# A nanobody against a response regulator receiver protein

A methionine on a surface helix marked the site on the target, a response regulator receiver protein from Ectothiorhodospiraceae. Valine, arginine and serine followed it along the same helical face, and the binder set against them was a nanobody (VHH). All structures and mutational effects described here were computed, not measured.

Target sequence: MHIHLDTTDLMTRVRLESRWRSAGATVTSGDGAERPDLVVIDLAARDVDTVATWRERCPDAAILAFGPHVEGAMLKAARQAGADEVVVRGKVADRVSRRIEGSAAP

Starting nanobody: QVQLVESGGGSVQAGGSLRLSCAASGVTDSDDVLGWFRQAPGKQREFVAAIVLENDDTYYADSVKGRFTITRDNAKNTMYLQMDSLKPEDTAVYYCNALVMDPYHRDHNYWGQGTQVTVSS

Backbone model:
Amino acid sequence: MHIHLDTTDLMTRVRLESRWRSAGATVTSGDGAERPDLVVIDLAARDVDTVATWRERCPDAAILAFGPHVEGAMLKAARQAGADEVVVRGKVADRVSRRIEGSAAP
Amino acid sequence: QVQLVESGGGSVQAGGSLRLSCAASGVTDSDDVLGWFRQAPGKQREFVAAIVLENDDTYYADSVKGRFTITRDNAKNTMYLQMDSLKPEDTAVYYCNALVMDPYHRDHNYWGQGTQVTVSS
Repeated sequence: MHIHLDTTDLMTRVRLESRWRSAGATVTSGDGAERPDLVVIDLAARDVDTVATWRERCPDAAILAFGPHVEGAMLKAARQAGADEVVVRGKVADRVSRRIEGSAAP
Repeated sequence: QVQLVESGGGSVQAGGSLRLSCAASGVTDSDDVLGWFRQAPGKQREFVAAIVLENDDTYYADSVKGRFTITRDNAKNTMYLQMDSLKPEDTAVYYCNALVMDPYHRDHNYWGQGTQVTVSS
């Protein structure tokens, strides 16, 4: 499973990349994604327009967004922009790990 | 309570080496991350290196790869930054940092007071 993580917080990137790579995923960051299976977007670092940009660039990828607090307006806007899931920051590591485990079936 | 105390800074000539230490109390969660950042005068604080407590995975900024090595001693709750082949561009205040998740699933960044590294040409 190829995950592209879009965040500007380098300590968050380190934590998440280490966690998801240990679970068996390929994780990339930065601007040049090569058709990921999952795009994970940090809404504290990016805005909702970034969700729409990723949806357009990667129409076949799943998009998961996460933020520091779950605010109803931000959740609604992110889903309207094309996010398939929106989760709170503290749960993103485990949520994505469950997707990785689900994709490892023969 | 998280406390971070840096030591080991100083002045060296280009090509020299220094070893920084960070005594990190209160950072024991396997999901926690310890790291080093630096700030040169008039510049933004920038990432240098990080180590993940669970598995000792390490990450480096491109500008220091191959020259700096981050390590950790679990028994002493201490993180180290071995800095080799130092350049004048490495001159900065170096800060120890911890990313710690609280029981309510919120991240907190803790910072030390910093230690000065000066590299003369």

Numbering is sequential along each chain and follows no antibody scheme. Initially, binder V33, F37 and L99 surrounded the target's methionine, M11. In CDR2, binder N55, D57 and Y59 hydrogen-bonded to target S18, and in CDR3, binder D107 formed salt bridges with target R15 and R89. Each step mutated the parent sequence, meaning the best design up to that point.

## Step 1: G35→I/V52→S

The G35→I/V52→S variant was predicted to be severely impaired in binding, and was dropped. Binder G35 had grazed target M11, and V52 had rested against target S18, but the variant could not be placed reliably. Isoleucine may have crowded the methionine, or serine may have given up useful packing.

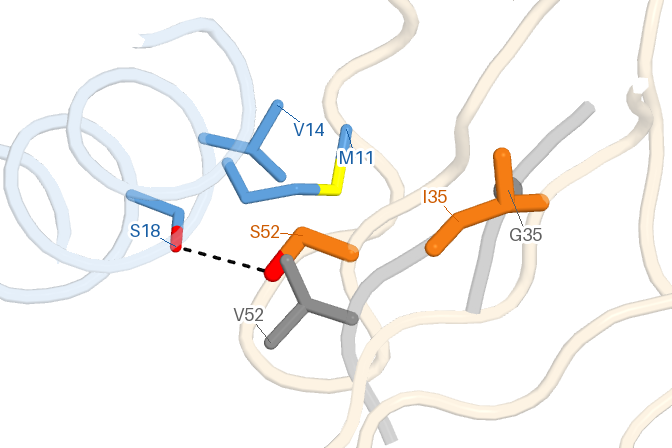
G35→I/V52→S near target M11, V14 and S18, with old side chains gray, new ones orange and target residues blue. Here and below, any dashes link polar atoms that lie close in one sampled model; the discussion ignores those that don't recur across predictions.

## Step 2: D57→Q/Y59→D/N97→D/L99→F

Relative to the parent sequence, D57→Q/Y59→D/N97→D/L99→F was expected to bind far worse, and was discarded. Binder D57 and Y59 had hydrogen-bonded to target S18, while N97 skirted target M11 and L99 lay against it. No dependable complex emerged, and with polar and nonpolar contacts altered together, no single mutation could be blamed.

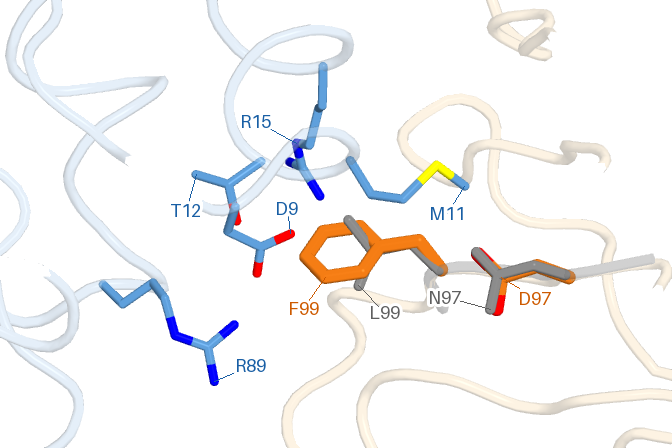
N97→D/L99→F beside target M11, T12 and R15.

## Step 3: G35→R/L99→M

Checked computationally, G35→R/L99→M looked like a major downgrade, so the parent sequence stood. Both binder positions had bordered target M11, and the variant's placement was uncertain. A long, charged arginine plausibly fitted poorly beside that nonpolar side chain, although losing the leucine may also have mattered.

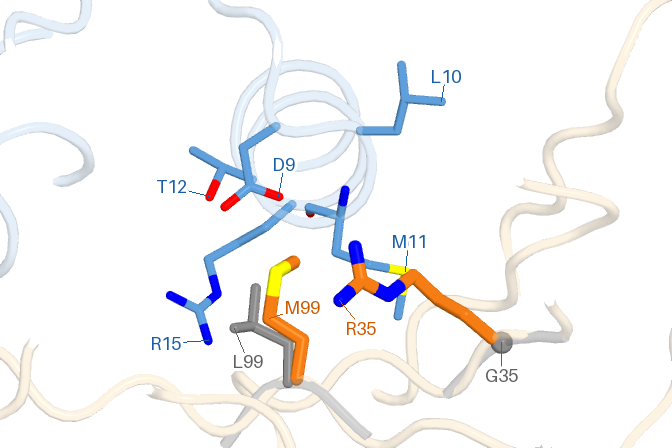
G35→R/L99→M laid onto the earlier design's pose, near target L10, M11 and R15.

## Step 4: D57→A/R106→D

The D57→A/R106→D variant was modelled as binding less tightly than the parent sequence, and was not kept. Binder D106 reached target P68 and hydrogen-bonded to H69, where arginine had found no lasting partner. However, binder A57 could not hydrogen-bond to target S18, and binder N55 lost its bond to target S22. These losses may have outweighed the new loop contact.

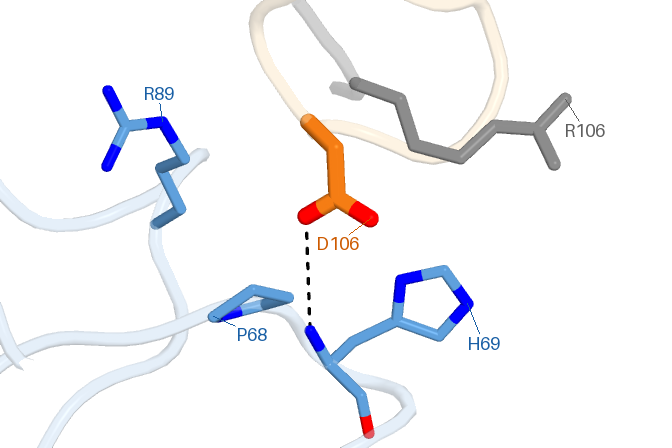
R106→D with target P68, H69 and R89.

## Step 5: G35→L/D107→Y

G35→L/D107→Y was predicted to render the nanobody far less potent at binding, and was rejected. No trustworthy arrangement was found. Tyrosine removed the charge that had paired binder D107 with target R15 and R89, while leucine added bulk beside target M11. Either could have unsettled the interface.

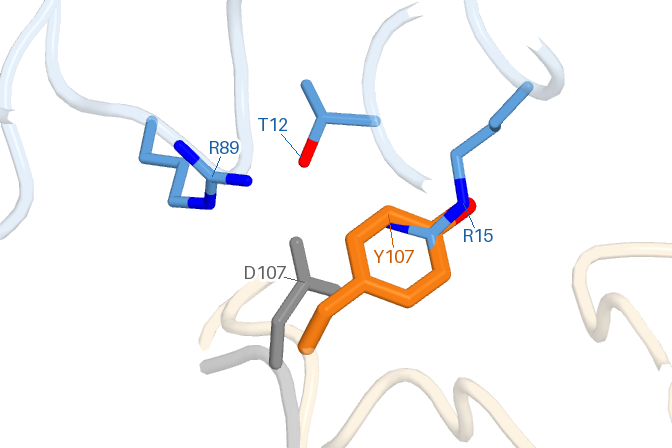
D107→Y laid onto the earlier design's pose, beside target T12, R15 and R89.

## Step 6: V33→I/M101→H

With V33→I/M101→H in place, computed engagement of the target was far worse, and the parent sequence remained. Binder V33 had contacted target M11 and R15, and M101 had covered target G90. Isoleucine is only slightly larger than valine, and histidine more polar than methionine, but without a credible complex the cause stayed unresolved.

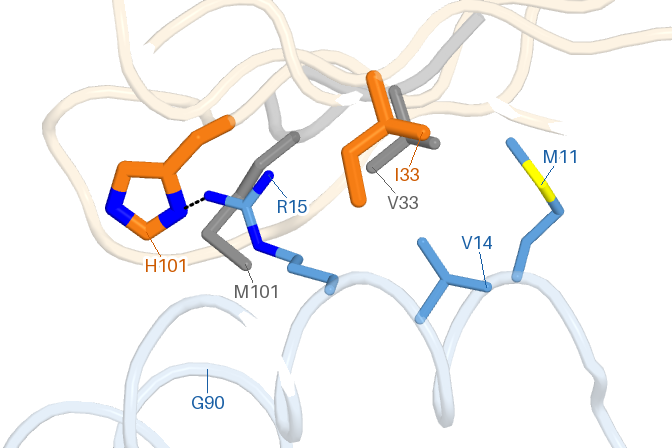
V33→I/M101→H among target M11, V14, R15 and G90.

## Step 7: R106→D/N109→H

In predicted binding, the R106→D/N109→H variant was improved, and it became the parent sequence. Neither old residue had held a steady contact. Binder D106 now hydrogen-bonded to the backbone of target H69, while binder H109 bonded to target D9 and leaned against M11. Both mutations extended the interface, here with binder D57 intact, but their contributions could not be separated.

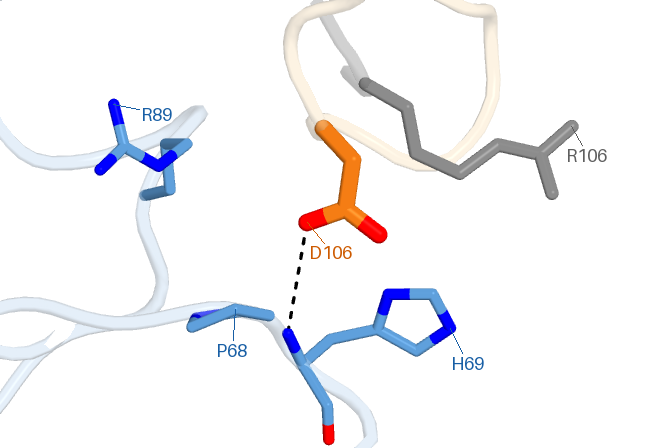
R106→D alongside target P68, H69 and R89.

## Step 8: G35→S/D106→Y

Against the new parent sequence, G35→S/D106→Y was expected to bind worse, and was set aside. Binder Y106 touched target P68 and bonded to H69, though no longer to its backbone. Binder S35 pressed on target M11, while binder V33 lost that contact and H105 lost its backbone bond to target G90. The new contacts seemed to come at the expense of established ones.

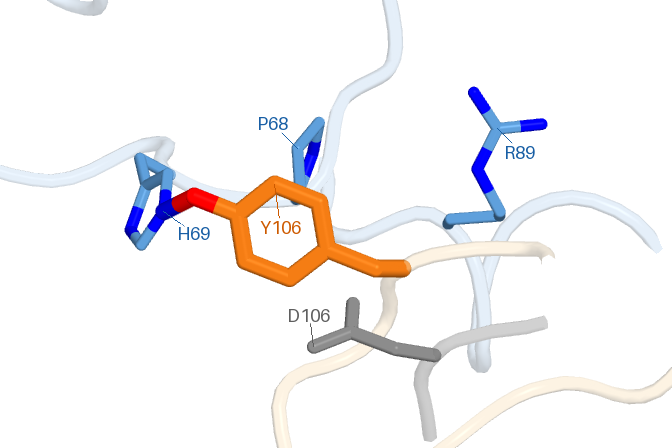
D106→Y near target P68, H69 and R89.

## Step 9: V52→L/M101→R/H105→Y/D106→K

On computation, V52→L/M101→R/H105→Y/D106→K looked like a steep downgrade and went no further. Binder Y105 and K106 gave up the contacts with target G90, K91 and H69. Binder L52 shifted from target S18 to V14, and binder N55 and D57 lost their bonds to target S18. Added positive charge may have suited this basic surface poorly.

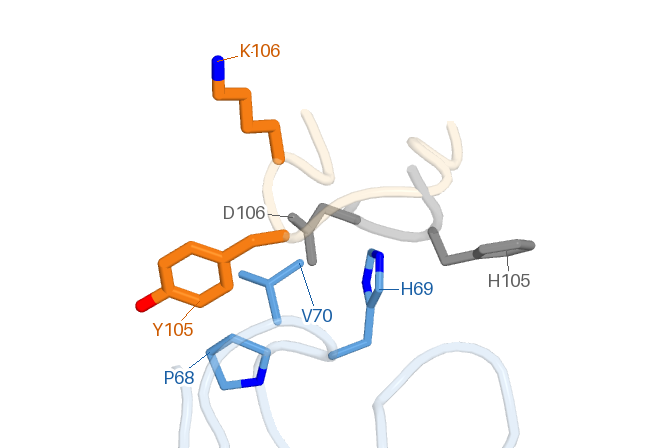
H105→Y/D106→K near target P68, H69 and V70, with the old binder laid onto the new pose.

## Step 10: V52→L/M101→R/H105→G/D106→K

Taken as a whole, V52→L/M101→R/H105→G/D106→K was predicted to bind much less tightly than the parent sequence, which was retained. Binder R101 sat near the like charge of target R15, K106 had no stable partner, and L52 and G105 only brushed the surface. Since this variant and the previous one differed only at position 105, suspicion fell on their shared mutations, though both also lacked the histidine.

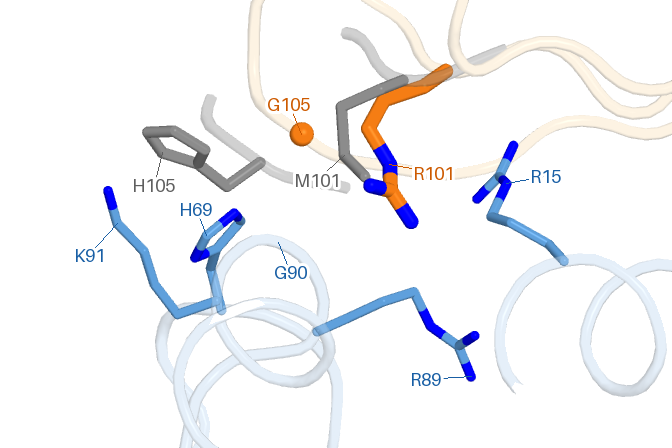
M101→R/H105→G with target R15, R89, G90 and K91.

## Step 11: E54→W

E54→W was expected to make the nanobody more potent at binding, and was carried forward. Binder E54 had made no persistent contact, whereas tryptophan hydrogen-bonded to target S18 and lay across R19 and S22. Binder Y104 also gained contact with target H69. The indole's broad face and NH donor probably suited this partly polar stretch of helix.

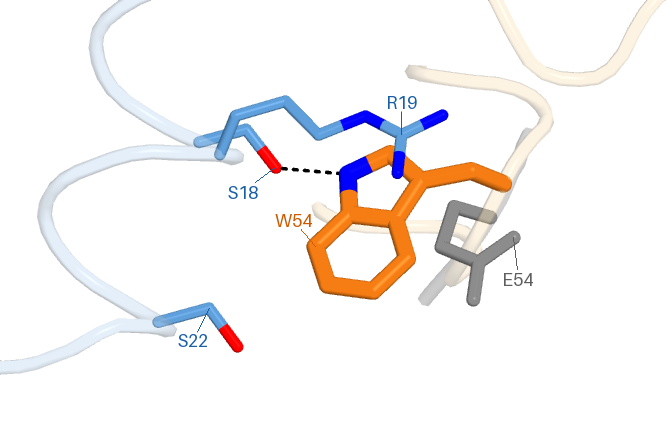
E54→W beside target S18, R19 and S22.

## Step 12: H105→D

With H105→D in place, the target was engaged about as well in the prediction, so the parent sequence stayed. Binder D105 preserved the backbone bond to target G90 and added a salt bridge to K91. That bridge brought no evident benefit, perhaps because pairing surface charges barely repays the cost of displacing water.

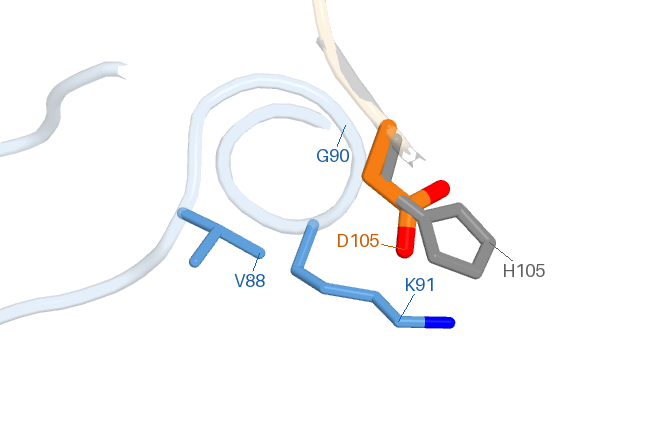
H105→D with target V88, G90 and K91.

## Step 13: H105→Q

Modelled binding of the H105→Q variant was essentially unchanged, and it was not adopted. Like histidine and aspartate, binder Q105 lay against target G90 and K91 and bonded backbone to backbone with the glycine. The position appeared to work mainly through its main chain.

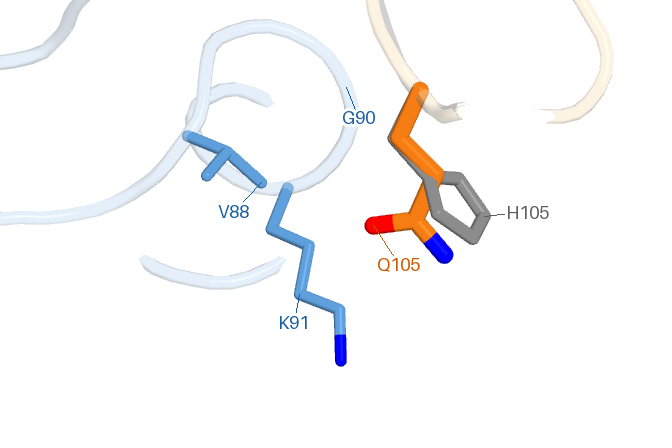
H105→Q next to target V88, G90 and K91.

## Step 14: N55→Y/Y59→N

Relative to the parent sequence, N55→Y/Y59→N was predicted to bind worse, and was dropped. Binder Y55 bonded to target S22 instead of S18, and binder N59 kept only the contact with target V14. Binder W54 also lost its bond to target S18. Erosion of the network around that serine was a likely cause.

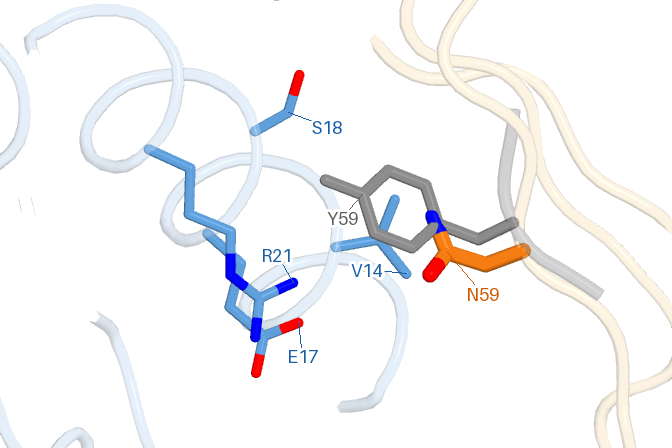
Y59→N near target V14, E17, S18 and R21.

## Step 15: D31→E

Assessed computationally, D31→E looked neutral, and the parent sequence was kept. Either acid at this binder position formed a salt bridge with target R19. Glutamate added a backbone hydrogen bond to target R15 but approached the negative charge of target D94, effects that may have cancelled.

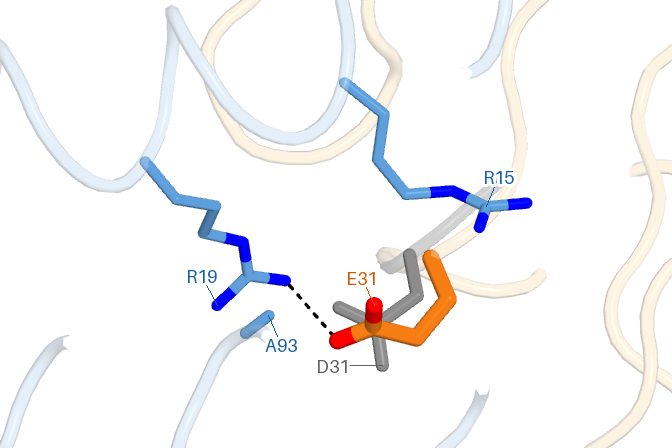
D31→E with target R15, R19 and A93.

## Step 16: Y59→M/L99→F

The Y59→M/L99→F variant was expected to hold the target far less tightly than the parent sequence, and was discarded. Binder M59 touched target R13 and V14 but lacked the hydroxyl to bond with the S18 backbone. Binder F99 added contact with target R15, yet binder M101 left target G90 and H105 lost its backbone bond there. The larger ring may have displaced CDR3, though it was never tested alone.

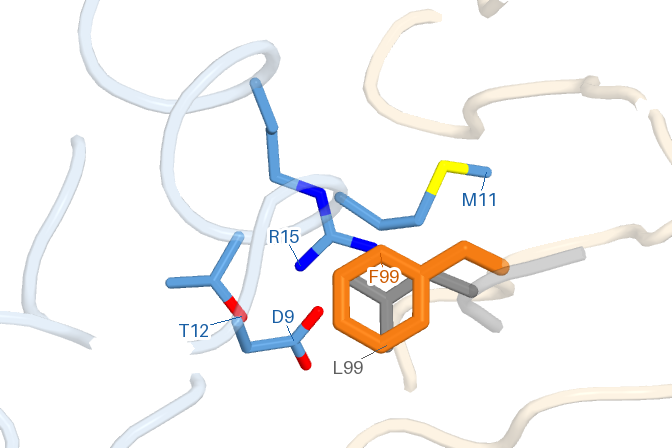
L99→F among target D9, M11, T12 and R15.

## Step 17: W54→N/D107→E

W54→N/D107→E was computed to leave the nanobody less potent at binding, and was not retained. Binder N54 forfeited the tryptophan's contacts with target S18, R19 and S22. Binder E107 kept the salt bridges to target R15 and R89 and added a bond to T12, making loss of the indole the likelier explanation.

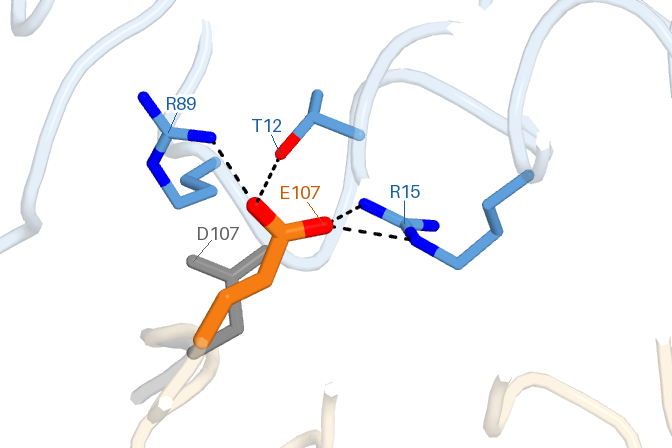
D107→E beside target T12, R15 and R89.

## Step 18: D31→F

With D31→F in place, predicted engagement was worse than for the parent sequence, which stood. The salt bridge to target R19 vanished, and phenylalanine found no steady partner. Binder D32 paired with target R15, but binder A50, L99 and M101 each lost a contact. Together with step 15, this suggested that position 31 benefited from negative charge.

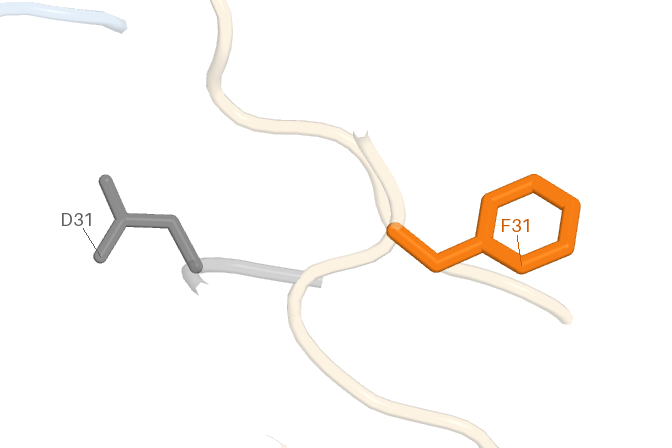
D31→F, with the old binder laid onto the new pose.

## Step 19: A50→I/M101→F/P103→E/H105→D

In predicted binding, A50→I/M101→F/P103→E/H105→D was improved, and it was adopted. Binder I50 reached beyond target V14 to L10 and M11, and binder F101 spread from target G90 to R15 and R89. Binder D105 paired with target K91, while E103 stayed free. Target R15 exchanged its salt bridge with binder D107 for one with D31. Because H105→D alone had been neutral, fuller packing was a plausible source of the gain, but no mutation could be credited individually.

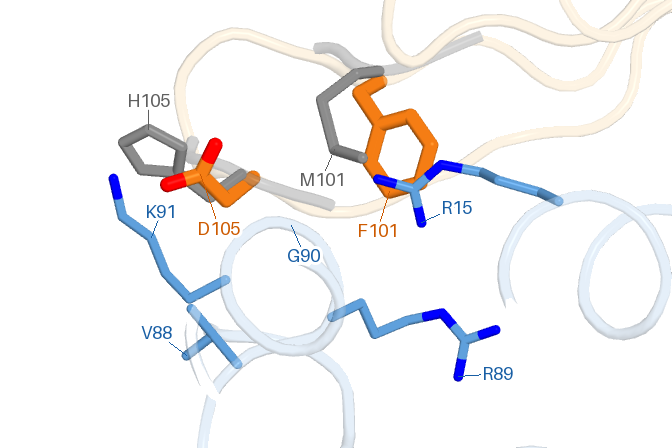
M101→F/H105→D with target R15, R89, G90 and K91.

## The resulting design

The best design overall carried A50→I/E54→W/M101→F/P103→E/H105→D/R106→D/N109→H, accumulated in steps 7, 11 and 19. It was predicted to bind far better than the starting nanobody, with a confidently modelled interface.

Final nanobody: QVQLVESGGGSVQAGGSLRLSCAASGVTDSDDVLGWFRQAPGKQREFVAIIVLWNDDTYYADSVKGRFTITRDNAKNTMYLQMDSLKPEDTAVYYCNALVFDEYDDDHHYWGQGTQVTVSS

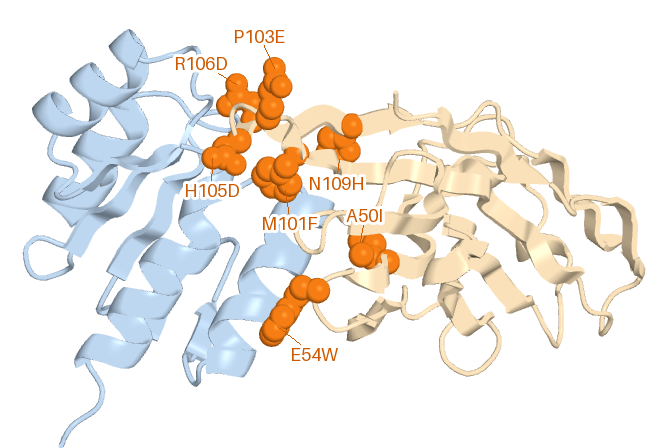
The whole final complex, with the target pale blue, the binder pale orange and side chains that differ from the start as orange spheres.

## What this target wants from a binder

The predictions favored a close, largely nonpolar enclosure for target L10, M11 and V14, built from binder V33, F37, F47, I50 and L99. Glycine was the safest choice at binder position 35 and leucine at 99. Every variant replacing either fared worse, although each also carried other mutations.

Farther along the helix, they favored hydrogen-bonding partners for target S18, supplied by binder W54, N55 and D57, with Y59 alongside. The tryptophan, which also covered target R19 and S22, was the only mutation to improve predicted binding on its own.

Toward target R15, R19 and R89, the preferred designs presented acids at binder positions 31 and 107, and the best added an aromatic ring at 101. Binder D106 and H109, introduced together, extended the interface to target H69 and D9. Binder position 105 accepted histidine, aspartate or glutamine, each keeping the backbone bond to target G90.

The predictions argued against crowding target M11 from binder position 35, stripping hydrogen bonds from target S18, removing the acids that faced the target's arginines, or placing positive charges at binder positions 101 and 106.